A binder for this NUDIX domain-containing protein from Chloroflexota faces a chemically mixed site, built largely from loops. Aromatic rings lie among acidic and basic side chains, so a nanobody must cover greasy surface while leaving the neighbouring polar groups with partners or water. All structures and binding effects described here were computed, and only experiments could confirm them.

Target sequence: MDQGGGRTWDGRPVSPEPPYGATVVVYRRGVGGVEFLVLHRAHEGVGYEGEWAWTPPSGARYPGEPIEECAARELREETGLTLPLERTGYGDERWYVYMAEAEPGDEVRLGEEHDRCEWVGAEEAIRRCLPEQVSAPLRSVARDLEVDGC

Starting nanobody: EVQLVESGGGLVQPGGSLRLSCAASGVTSGLNVAGWFRQAPGKGREFVATHTRSGTSVRTNYADSVKGRFTISRDNAGNSVYLQMNSLRAEDTAVYYCLFGRLYFGVWVDEDAYWGQGTQVTVSS

Structure prediction before any mutation:
């Protein structure tokens, strides 16, 4: 059986059926408001700041992998975090979006695919994370969290 | 709205060489992936090679069966992809399809790719 369907940029197979992957919008609450975790992809080059350079934790679903397990796995592999995940209504049938709250003491440990990370406010996260497919879920989650805040 | 025109297929003896070309027309900006798949009679479509641009990086990937014999390349404008096939064997006989695709969170999927019509490569004595 040929392995039809998609591949990652480095040639690994991706699930032939949607969803093809997931994003986990990780946030934390601080004195100055809500901050979001954004990761810089190492293979883009250290100085690259264009499209797909910065994203929340995210990654591709293996063939046969349940999407919720994919989201948890990608979060753990990319950040070292294990957090309760909540599926949002954002994203689409091809790419699911989850959200997760981190505590201020949770420590990020980057995997090999990322060379740096930052906790940034909503405006900066939305500005930095391109293209629209990346920034739209961030904007939506940020709006939801603002309504629920003090 | 992207159309792909393949060329360079044909009949060749074992041990020979062919160079496949695929020219894309239409808007190709943002098509990070260019590549080749092949399909032998009675078999499914098989990965051959990809050339992927991501940020400032370029990555090539090959099926194990062609590694060291085939070389994929893409012109600087990104509108054409090539497959240099050396040391051809009978098992390389297939219809070769080019593709162009877009990365989405570092992933491309074949349902979103543009595919050529295919060019026949026949390796026979």
């Amino acid at each position: 059986m040929d392995q039809g369907g998609g591949r990652t940029w480095d040639g690994r197979p991706v699930s032939p059926e949607p969803p093809y992957g997931a994003t986990v919008v990780v946030y934390r609450r601080g004195v100055g408001g809500v901050e979001f975790l954004v990761l810089h992809r190492a293979h883009e080059g250290v100085g690259y700041e264009g499209e797909w350079a910065w994203t929340p934790p995210s990654g591709a679903r293996y063939p046969g992998e349940p999407i919720e397990e994919c989201a948890a796995r990608e979060l753990r592999e990319e950040t070292g975090l294990t957090l309760p995940l909540e599926r949002t209504g954002y994203g689409d049938e091809r790419w699911y979006v989850y959200m997760a709250e981190a505590e201020p003491g949770d420590e990020v440990r980057l995997g090999e695919e990322h060379d740096r990370c930052e906790w940034v406010g909503a405006e900066e996260a939305i500005r930095r994370c391109l293209p629209e497919q990346v920034s739209a879920p961030l904007r939506s989650v940020a709006r939801d969290l603002e309504v629920d805040g003090c | 709205e992207v159309q792909l025109v393949e060329s360079g297929g044909g009949l060749v003896q074992p041990g020979g060489s062919l160079r496949l070309s695929c020219a894309a027309s239409g808007v190709t900006s943002g098509l990070n992936v260019a590549g080749w798949f092949r399909q032998a009679p009675g078999k499914g479509r098989e990965f051959v090679a990809t050339h992927t641009r991501s940020g400032t990086s370029v990555r090539t990937n090959y099926a194990d069966s062609v590694k060291g014999r085939f070389t994929i390349s893409r012109d600087n404008a990104g509108n054409s992809v090539y497959l240099q096939m050396n040391s051809l064997r009978a098992e390389d006989t297939a219809v070769y399809y080019c593709l162009f695709g877009r990365l989405y969170f570092g992933v491309w999927v074949d349902e979103d790719a543009y595919w050529g019509q295919g060019t026949q490569v026949t390796v026979s004595s």

Residues are numbered sequentially along each chain, not by an antibody scheme. Every change was made in the nanobody, and the best design so far, initially the starting one, served as the working design.

## Trial 1: positions 59 and 106

Arg59Tyr replaced a CDR2 residue resting on target Trp9 and Asp10, and Gly106Leu a CDR3 residue whose backbone hydrogen-bonded to that of Trp9. The pair was predicted to be tolerated, without gain, and was not kept. Tyr59 touched target Trp9 and His43 and bonded to Glu44, while Leu106 kept the backbone bond and reached Trp9, Arg41 and Trp52. Hydrogen bonds lost elsewhere in CDR2 may have offset the added packing.

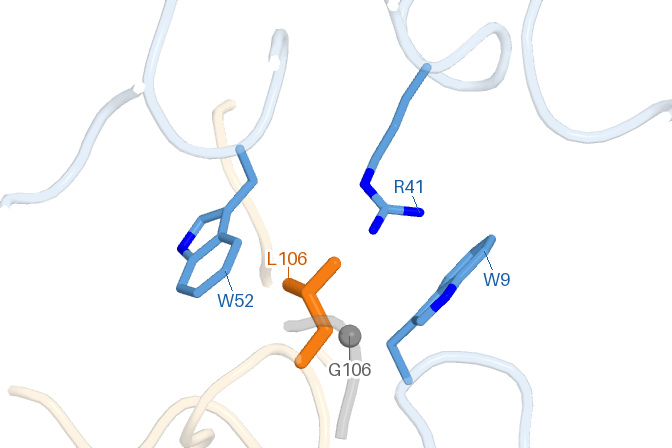
Gly106Leu beside target Trp9, Arg41 and Trp52, with the old side chain gray, the new one orange and target residues blue. Only one of the repeated predictions is pictured each time, with dashes for its possible hydrogen bonds; the description keeps to bonds found in a majority of the models.

## Trial 2: positions 104 and 107

Tyr104Leu and Val107Tyr altered CDR3, where the tyrosine lay against target Trp52, Trp95 and Gln133 and the valine against Val14 and Ala60. The variant scored level with the working design, which stayed. Leu104 retained only Trp52, whereas Tyr107 added target Thr8, Tyr20 and Trp95. Removing one ring and adding another plausibly amounted to an even trade.

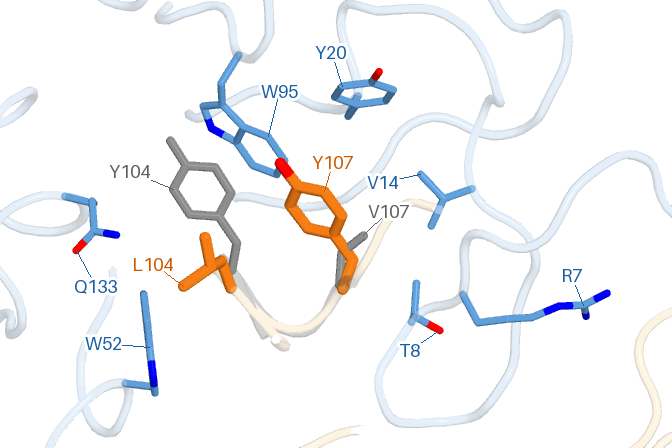
Val107Tyr and Tyr104Leu with target Thr8, Val14, Tyr20, Trp52, Trp95 and Gln133.

## Trial 3: positions 56 and 105

Thr56Gly removed a CDR2 side chain that bonded to the backbone of target Glu44. Phe105Arg replaced a CDR3 ring nestled among target Trp52, Thr55, Ser58, Trp95 and Val134. The modelled interaction was essentially unchanged, and neither change was adopted. Gly56 scarcely met Glu44, but Arg105 lay against both tryptophans and bonded to the backbone of target Gln133. Arginine's long stem and flat tip can probably stand in for a ring here.

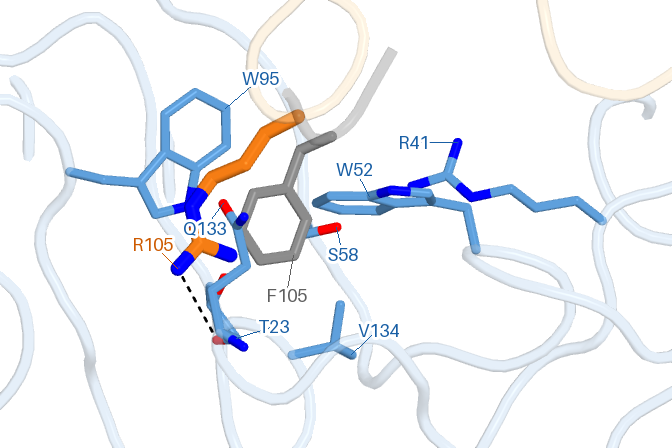
Phe105Arg with target Trp52, Trp95, Gln133 and their neighbours.

## Trial 4: positions 103 and 105

Leu103Pro changed a CDR3 residue touching target Trp9, and Phe105Tyr added a hydroxyl to the ring against target Trp52 and Trp95. This design scored below the working design. Pro103 left Trp9 and only grazed Trp52, while Tyr105 kept both tryptophans and bonded to the backbone of target Gln133. Proline may have constrained the loop unfavorably, although the tyrosine could share the blame.

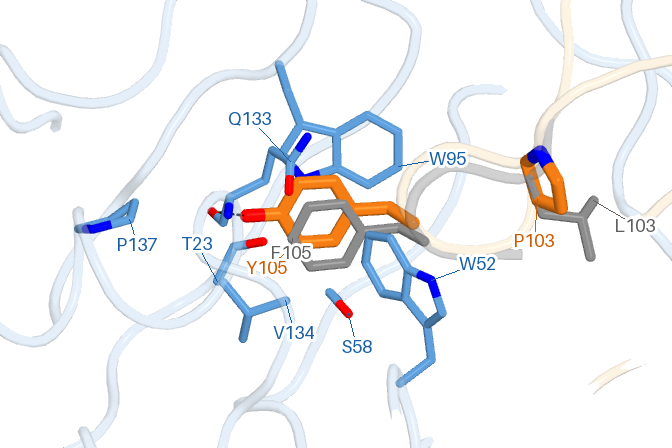
Phe105Tyr and Leu103Pro with target Trp52, Trp95, Gln133 and Val134.

## Trial 5: positions 105 and 106

Phe105Glu put an acid in place of the ring against target Trp52 and Trp95, and Gly106Phe enlarged the residue bonded to the Trp9 backbone. The prediction was neutral, so the working design stood. Glu105 still touched both tryptophans, and Phe106 preserved the backbone bond while contacting target Trp9, Arg41 and Trp52. Position 106 evidently had room for a hydrophobic group, which may have compensated for the ring lost next door.

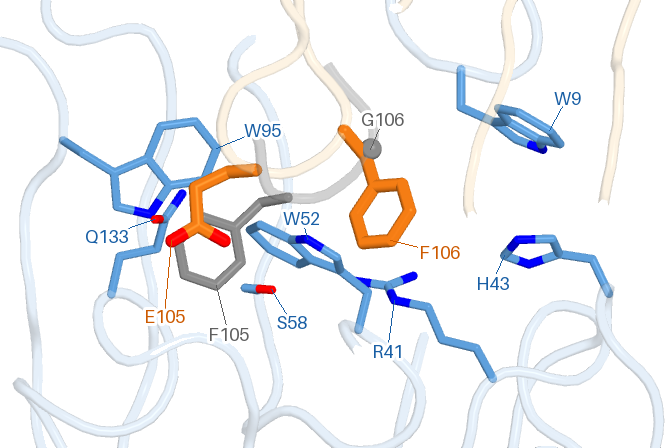
Phe105Glu and Gly106Phe with target Trp9, Arg41, Trp52 and Trp95.

## Trial 6: positions 57 and 103

Ser57Glu and Leu103Lys introduced charges where the CDR2 serine bonded to the backbone of target His43 and the leucine touched Trp9. Together they were predicted to be severely damaging. No reliable binding arrangement emerged, leaving no new contacts to inspect. Repulsion between Glu57 and target Glu44 is one possible cause, and the cost of burying a lysine is another.

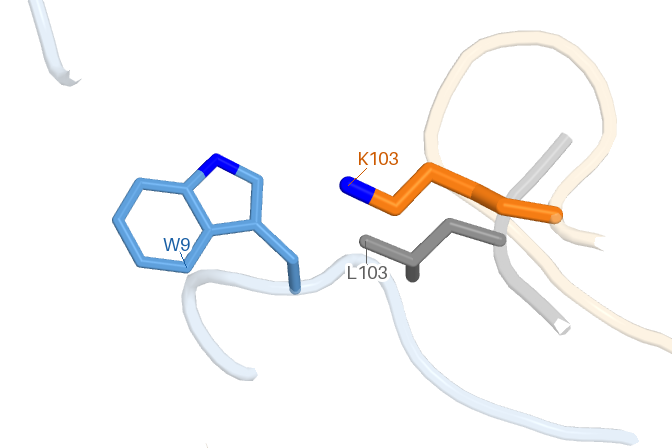
Leu103Lys and target Trp9.

## Trial 7: positions 54 and 103

Ser54Ala removed a CDR2 hydroxyl at a position bonded to target His43 and Glu44, while Leu103Phe enlarged the side chain on Trp9. The modelled interaction got weaker. Both new residues touched Trp9, and binder Tyr104 lost its contact with target Trp52. Alanine may have offered too little surface to repay the lost bonds, or Phe103 may have disturbed CDR3.

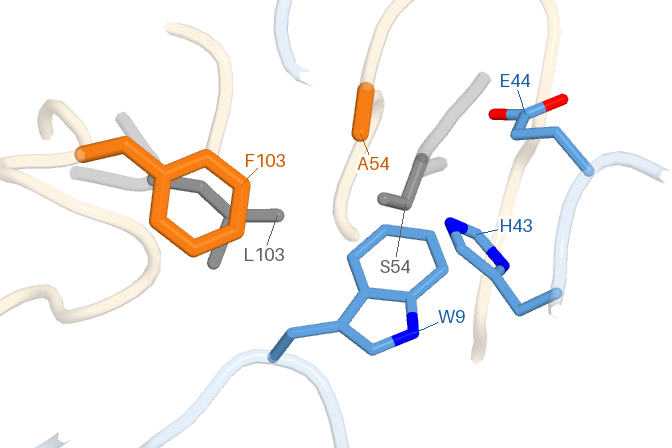
Ser54Ala and Leu103Phe with target Trp9, His43 and Glu44.

## Trial 8: positions 103 and 105

Leu103Phe, at the contact with target Trp9, was next combined with Phe105Tyr, at the contact with Trp52 and Trp95. The result scored below the working design. Both residues kept most of their partners, though binder Ser54 and Gly55 lost bonds to target His43 and Glu44. Similar losses had accompanied neutral trials, so the contacts did not explain the decline.

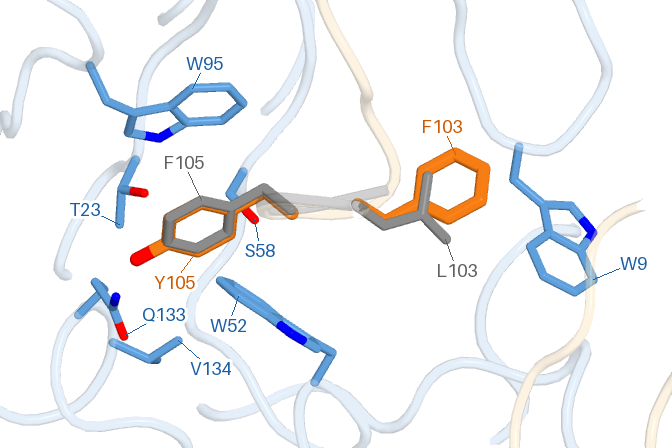
Phe105Tyr and Leu103Phe with target Trp9, Trp52, Trp95 and Val134.

## Trial 9: positions 52 and 54

In CDR2, Thr52Arg replaced a small residue on target Trp9, and Ser54Gly removed the side chain facing His43 and Glu44. The combination was predicted to be damaging, and the model could not place the nanobody with confidence. Arginine may have been too large for that spot, while glycine could have loosened the loop.

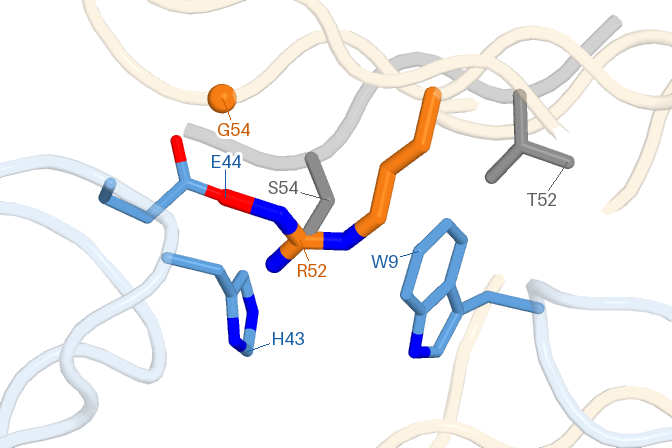
Thr52Arg and Ser54Gly with target Trp9, His43 and Glu44.

## Trial 10: positions 54 and 105

Ser54Tyr put a ring where the serine bonded to target His43 and Glu44, and Phe105Arg again replaced the ring against Trp52 and Trp95. The modelled interaction got stronger, and this variant became the working design. Tyr54 lay against target Trp9 and His43 and bonded to Arg41. Arg105 kept the tryptophans and bonded to the Gln133 backbone, while binder Tyr104 slipped away from Trp52. Since Arg105 had appeared in a neutral pair, the new aromatic packing was an attractive explanation, but neither change was tested alone.

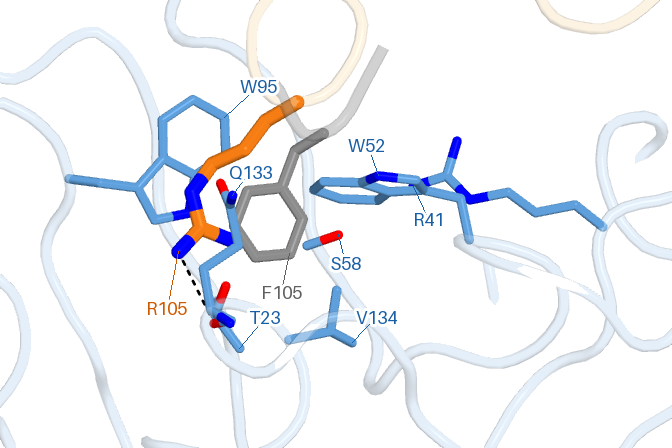
Phe105Arg among target Trp52, Trp95, Gln133 and nearby residues.

## Trial 11: positions 54 and 110

Tyr54Phe removed the hydroxyl from the ring contacting target Trp9, Arg41 and His43. Asp110Glu lengthened a CDR3 acid bonded to the backbone of target Gly5. The variant scored below the new working design. Phe54 touched only Trp9, and Glu110 stayed against Gly5 without the bond. The extra methylene may have misplaced the carboxylate, though the two effects could not be separated.

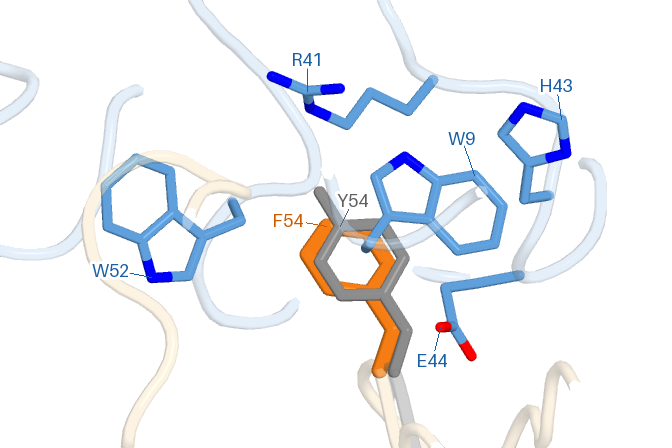
Tyr54Phe with target Trp9, Arg41, His43, Glu44 and Trp52.

## Trial 12: positions 54 and 104

Tyr54Phe, at the residue bonded to target Arg41, was paired with Tyr104Val, at one that by now only brushed Gln133. The changes were predicted to be tolerated but brought no advantage and were set aside. Phe54 touched target His43, and Val104 made only glancing contacts. Apparently neither the hydroxyl at 54 nor the ring at 104 was essential, which cast suspicion on Glu110 in the previous trial.

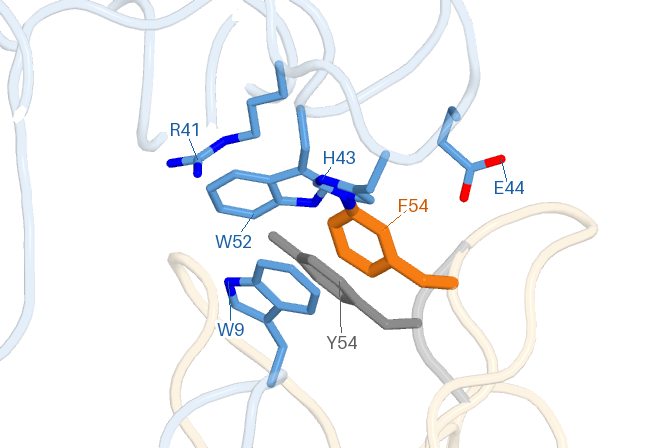
Tyr54Phe beside target His43, with Trp9, Arg41, Glu44 and Trp52.

## Trial 13: positions 54 and 111

Tyr54Phe again removed the hydroxyl facing target Arg41. Glu111Trp replaced a CDR3 acid that bonded to target Tyr20 and formed a salt bridge with Arg94. The modelled interaction got much weaker. Phe54 contacted target Trp9, Arg41, His43 and Trp52, while Trp111 touched Gly5 and Pro16 and still bonded to Tyr20. The salt bridge was gone, however, and with Phe54 previously tolerated, that loss or the tryptophan's bulk was the likelier cause.

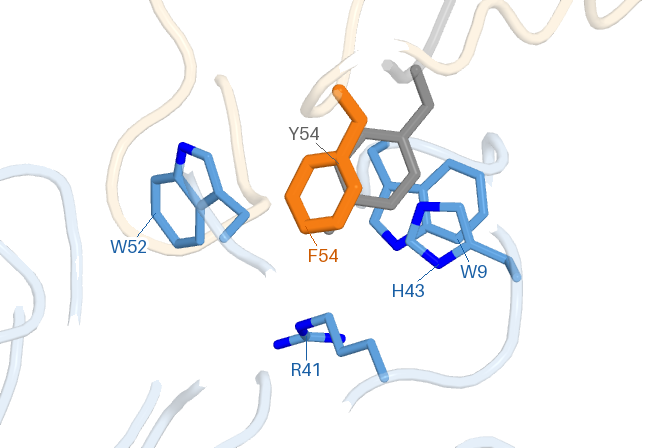
Tyr54Phe with target Trp9, Arg41, His43 and Trp52.

## Trial 14: positions 104 and 105

Tyr104Leu changed the residue skimming target Gln133, and Arg105Gly deleted the side chain lying against Trp52 and Trp95. This variant scored far below the working design and yielded no dependable complex. Leu104 had been tolerated in trial 2, so suspicion fell on glycine, which would leave the tryptophans uncovered and make CDR3 more flexible.

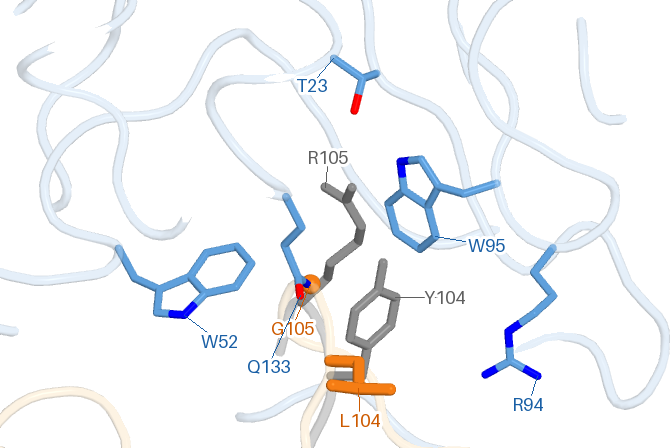
Arg105Gly and Tyr104Leu with target Trp52, Arg94, Trp95 and Gln133.

## Trial 15: positions 105 and 106

Arg105Tyr put a ring back at the contact with target Trp52 and Trp95, and Gly106Lys added a charge at the backbone link to Trp9. The prediction was strongly damaging. Tyr105 held the tryptophans, and Lys106 bonded to the backbone of target Ser58 and formed a salt bridge with Glu78, but it also came close to the positive Arg41. Because leucine and phenylalanine had been tolerated at 106, repulsion was a plausible cause, although Tyr105 had also featured in two earlier declines.

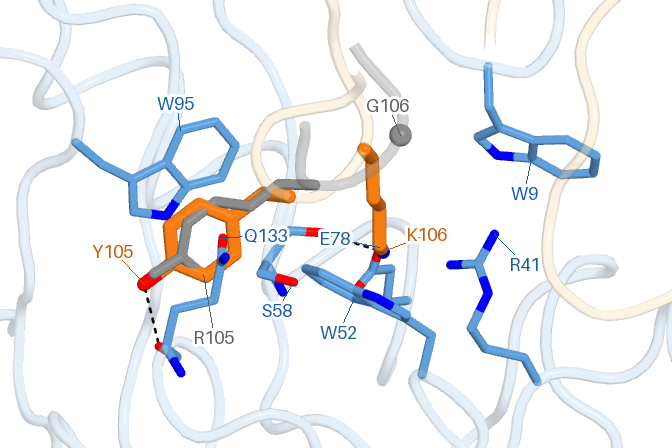
Arg105Tyr and Gly106Lys with target Trp9, Arg41, Trp52, Ser58, Glu78 and Trp95.

## Trial 16: positions 103 and 112

Leu103Trp enlarged the residue on target Trp9, and Asp112Gln neutralized a CDR3 acid paired with target Arg94. The modelled interaction got far weaker, and the nanobody's placement became uncertain. Crowding at 103, loss of the salt bridge, or both could have been responsible.

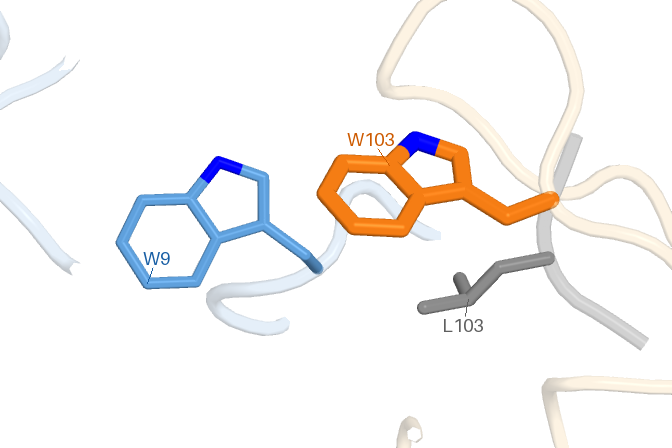
Leu103Trp and target Trp9.

## Trial 17: positions 103 and 112

Leu103Tyr placed a different ring at the contact with target Trp9, while Asp112Glu lengthened the acid facing Arg94 but kept its charge. The design scored far below the working design, again without a trustworthy arrangement. Preserving the charge had not rescued the pair, suggesting that the shape of Leu103, the reach of Asp112, or both mattered.

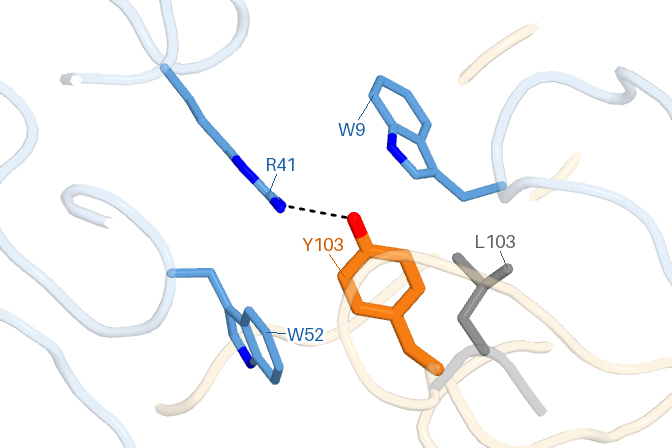
Leu103Tyr with target Trp9, Arg41 and Trp52.

## Trial 18: positions 54 and 59

Tyr54Phe removed the hydroxyl bonded to target Arg41, and Arg59Phe replaced the charged residue resting on Trp9 and Asp10. The pair was predicted to be advantageous, and both changes were kept. Phe54 packed against target Trp9, Arg41, His43 and Trp52, and Phe59 against Trp9 and His43, while binder Leu103 lost contact with Trp9. The two rings probably formed a shared aromatic cluster with the target. Neither Phe54 nor a ring at 59 had brought a gain with other partners, so the credit belonged to the combination.

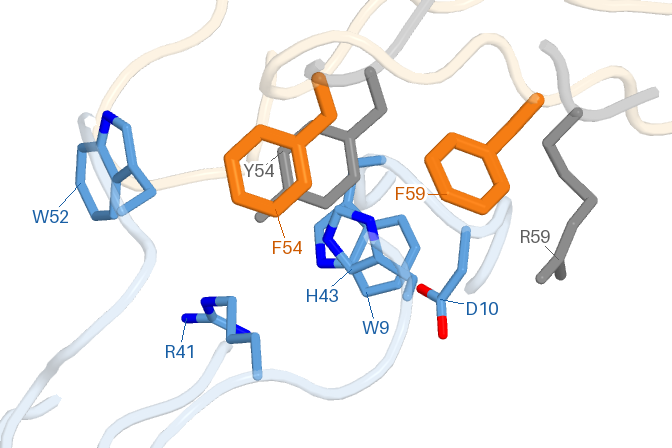
Tyr54Phe and Arg59Phe with target Trp9, Asp10, Arg41, His43 and Trp52.

## The resulting design

The best design carried Ser54Phe, Arg59Phe and Phe105Arg. It scored far above the starting nanobody, with moderate confidence in its predicted interface.

Final nanobody: EVQLVESGGGLVQPGGSLRLSCAASGVTSGLNVAGWFRQAPGKGREFVATHTRFGTSVFTNYADSVKGRFTISRDNAGNSVYLQMNSLRAEDTAVYYCLFGRLYRGVWVDEDAYWGQGTQVTVSS

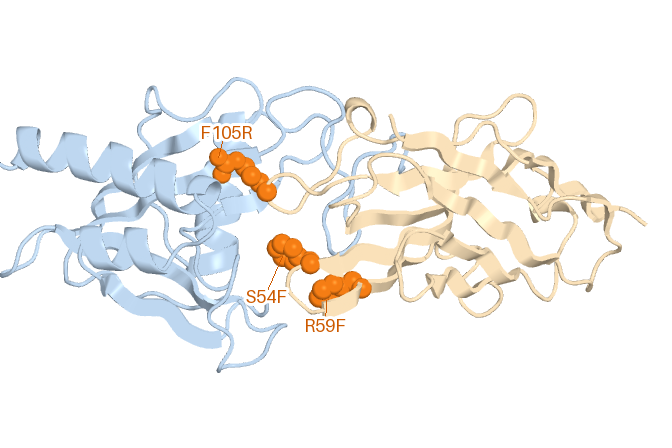
The final complex, with the target pale blue, the binder pale orange and the side chains that differ from the start as orange spheres.

## What the target asks of a binder

The predictions favor aromatic rings at binder positions 54 and 59, covering target Trp9 and His43, with the small Thr52 alongside and polar Thr56 and Ser57 bonding to target Glu44. Position 105 appears to need a substantial side chain against target Trp52 and Trp95, and arginine also reaches the Gln133 backbone. The backbones of binder residues 106 and 108 pair with target Trp9 and Arg7, while binder Glu111 and Asp112 supply negative charge to target Arg94. Position 104 seems comparatively permissive.

The predictions argue against glycine at 105, a positive charge at 106 near target Arg41, and changes to the acids at 110 to 112. Every variant that replaced Leu103 also fared worse, perhaps because it supports the shape of CDR3. Since all changes came in pairs, these single-position preferences remain inferences.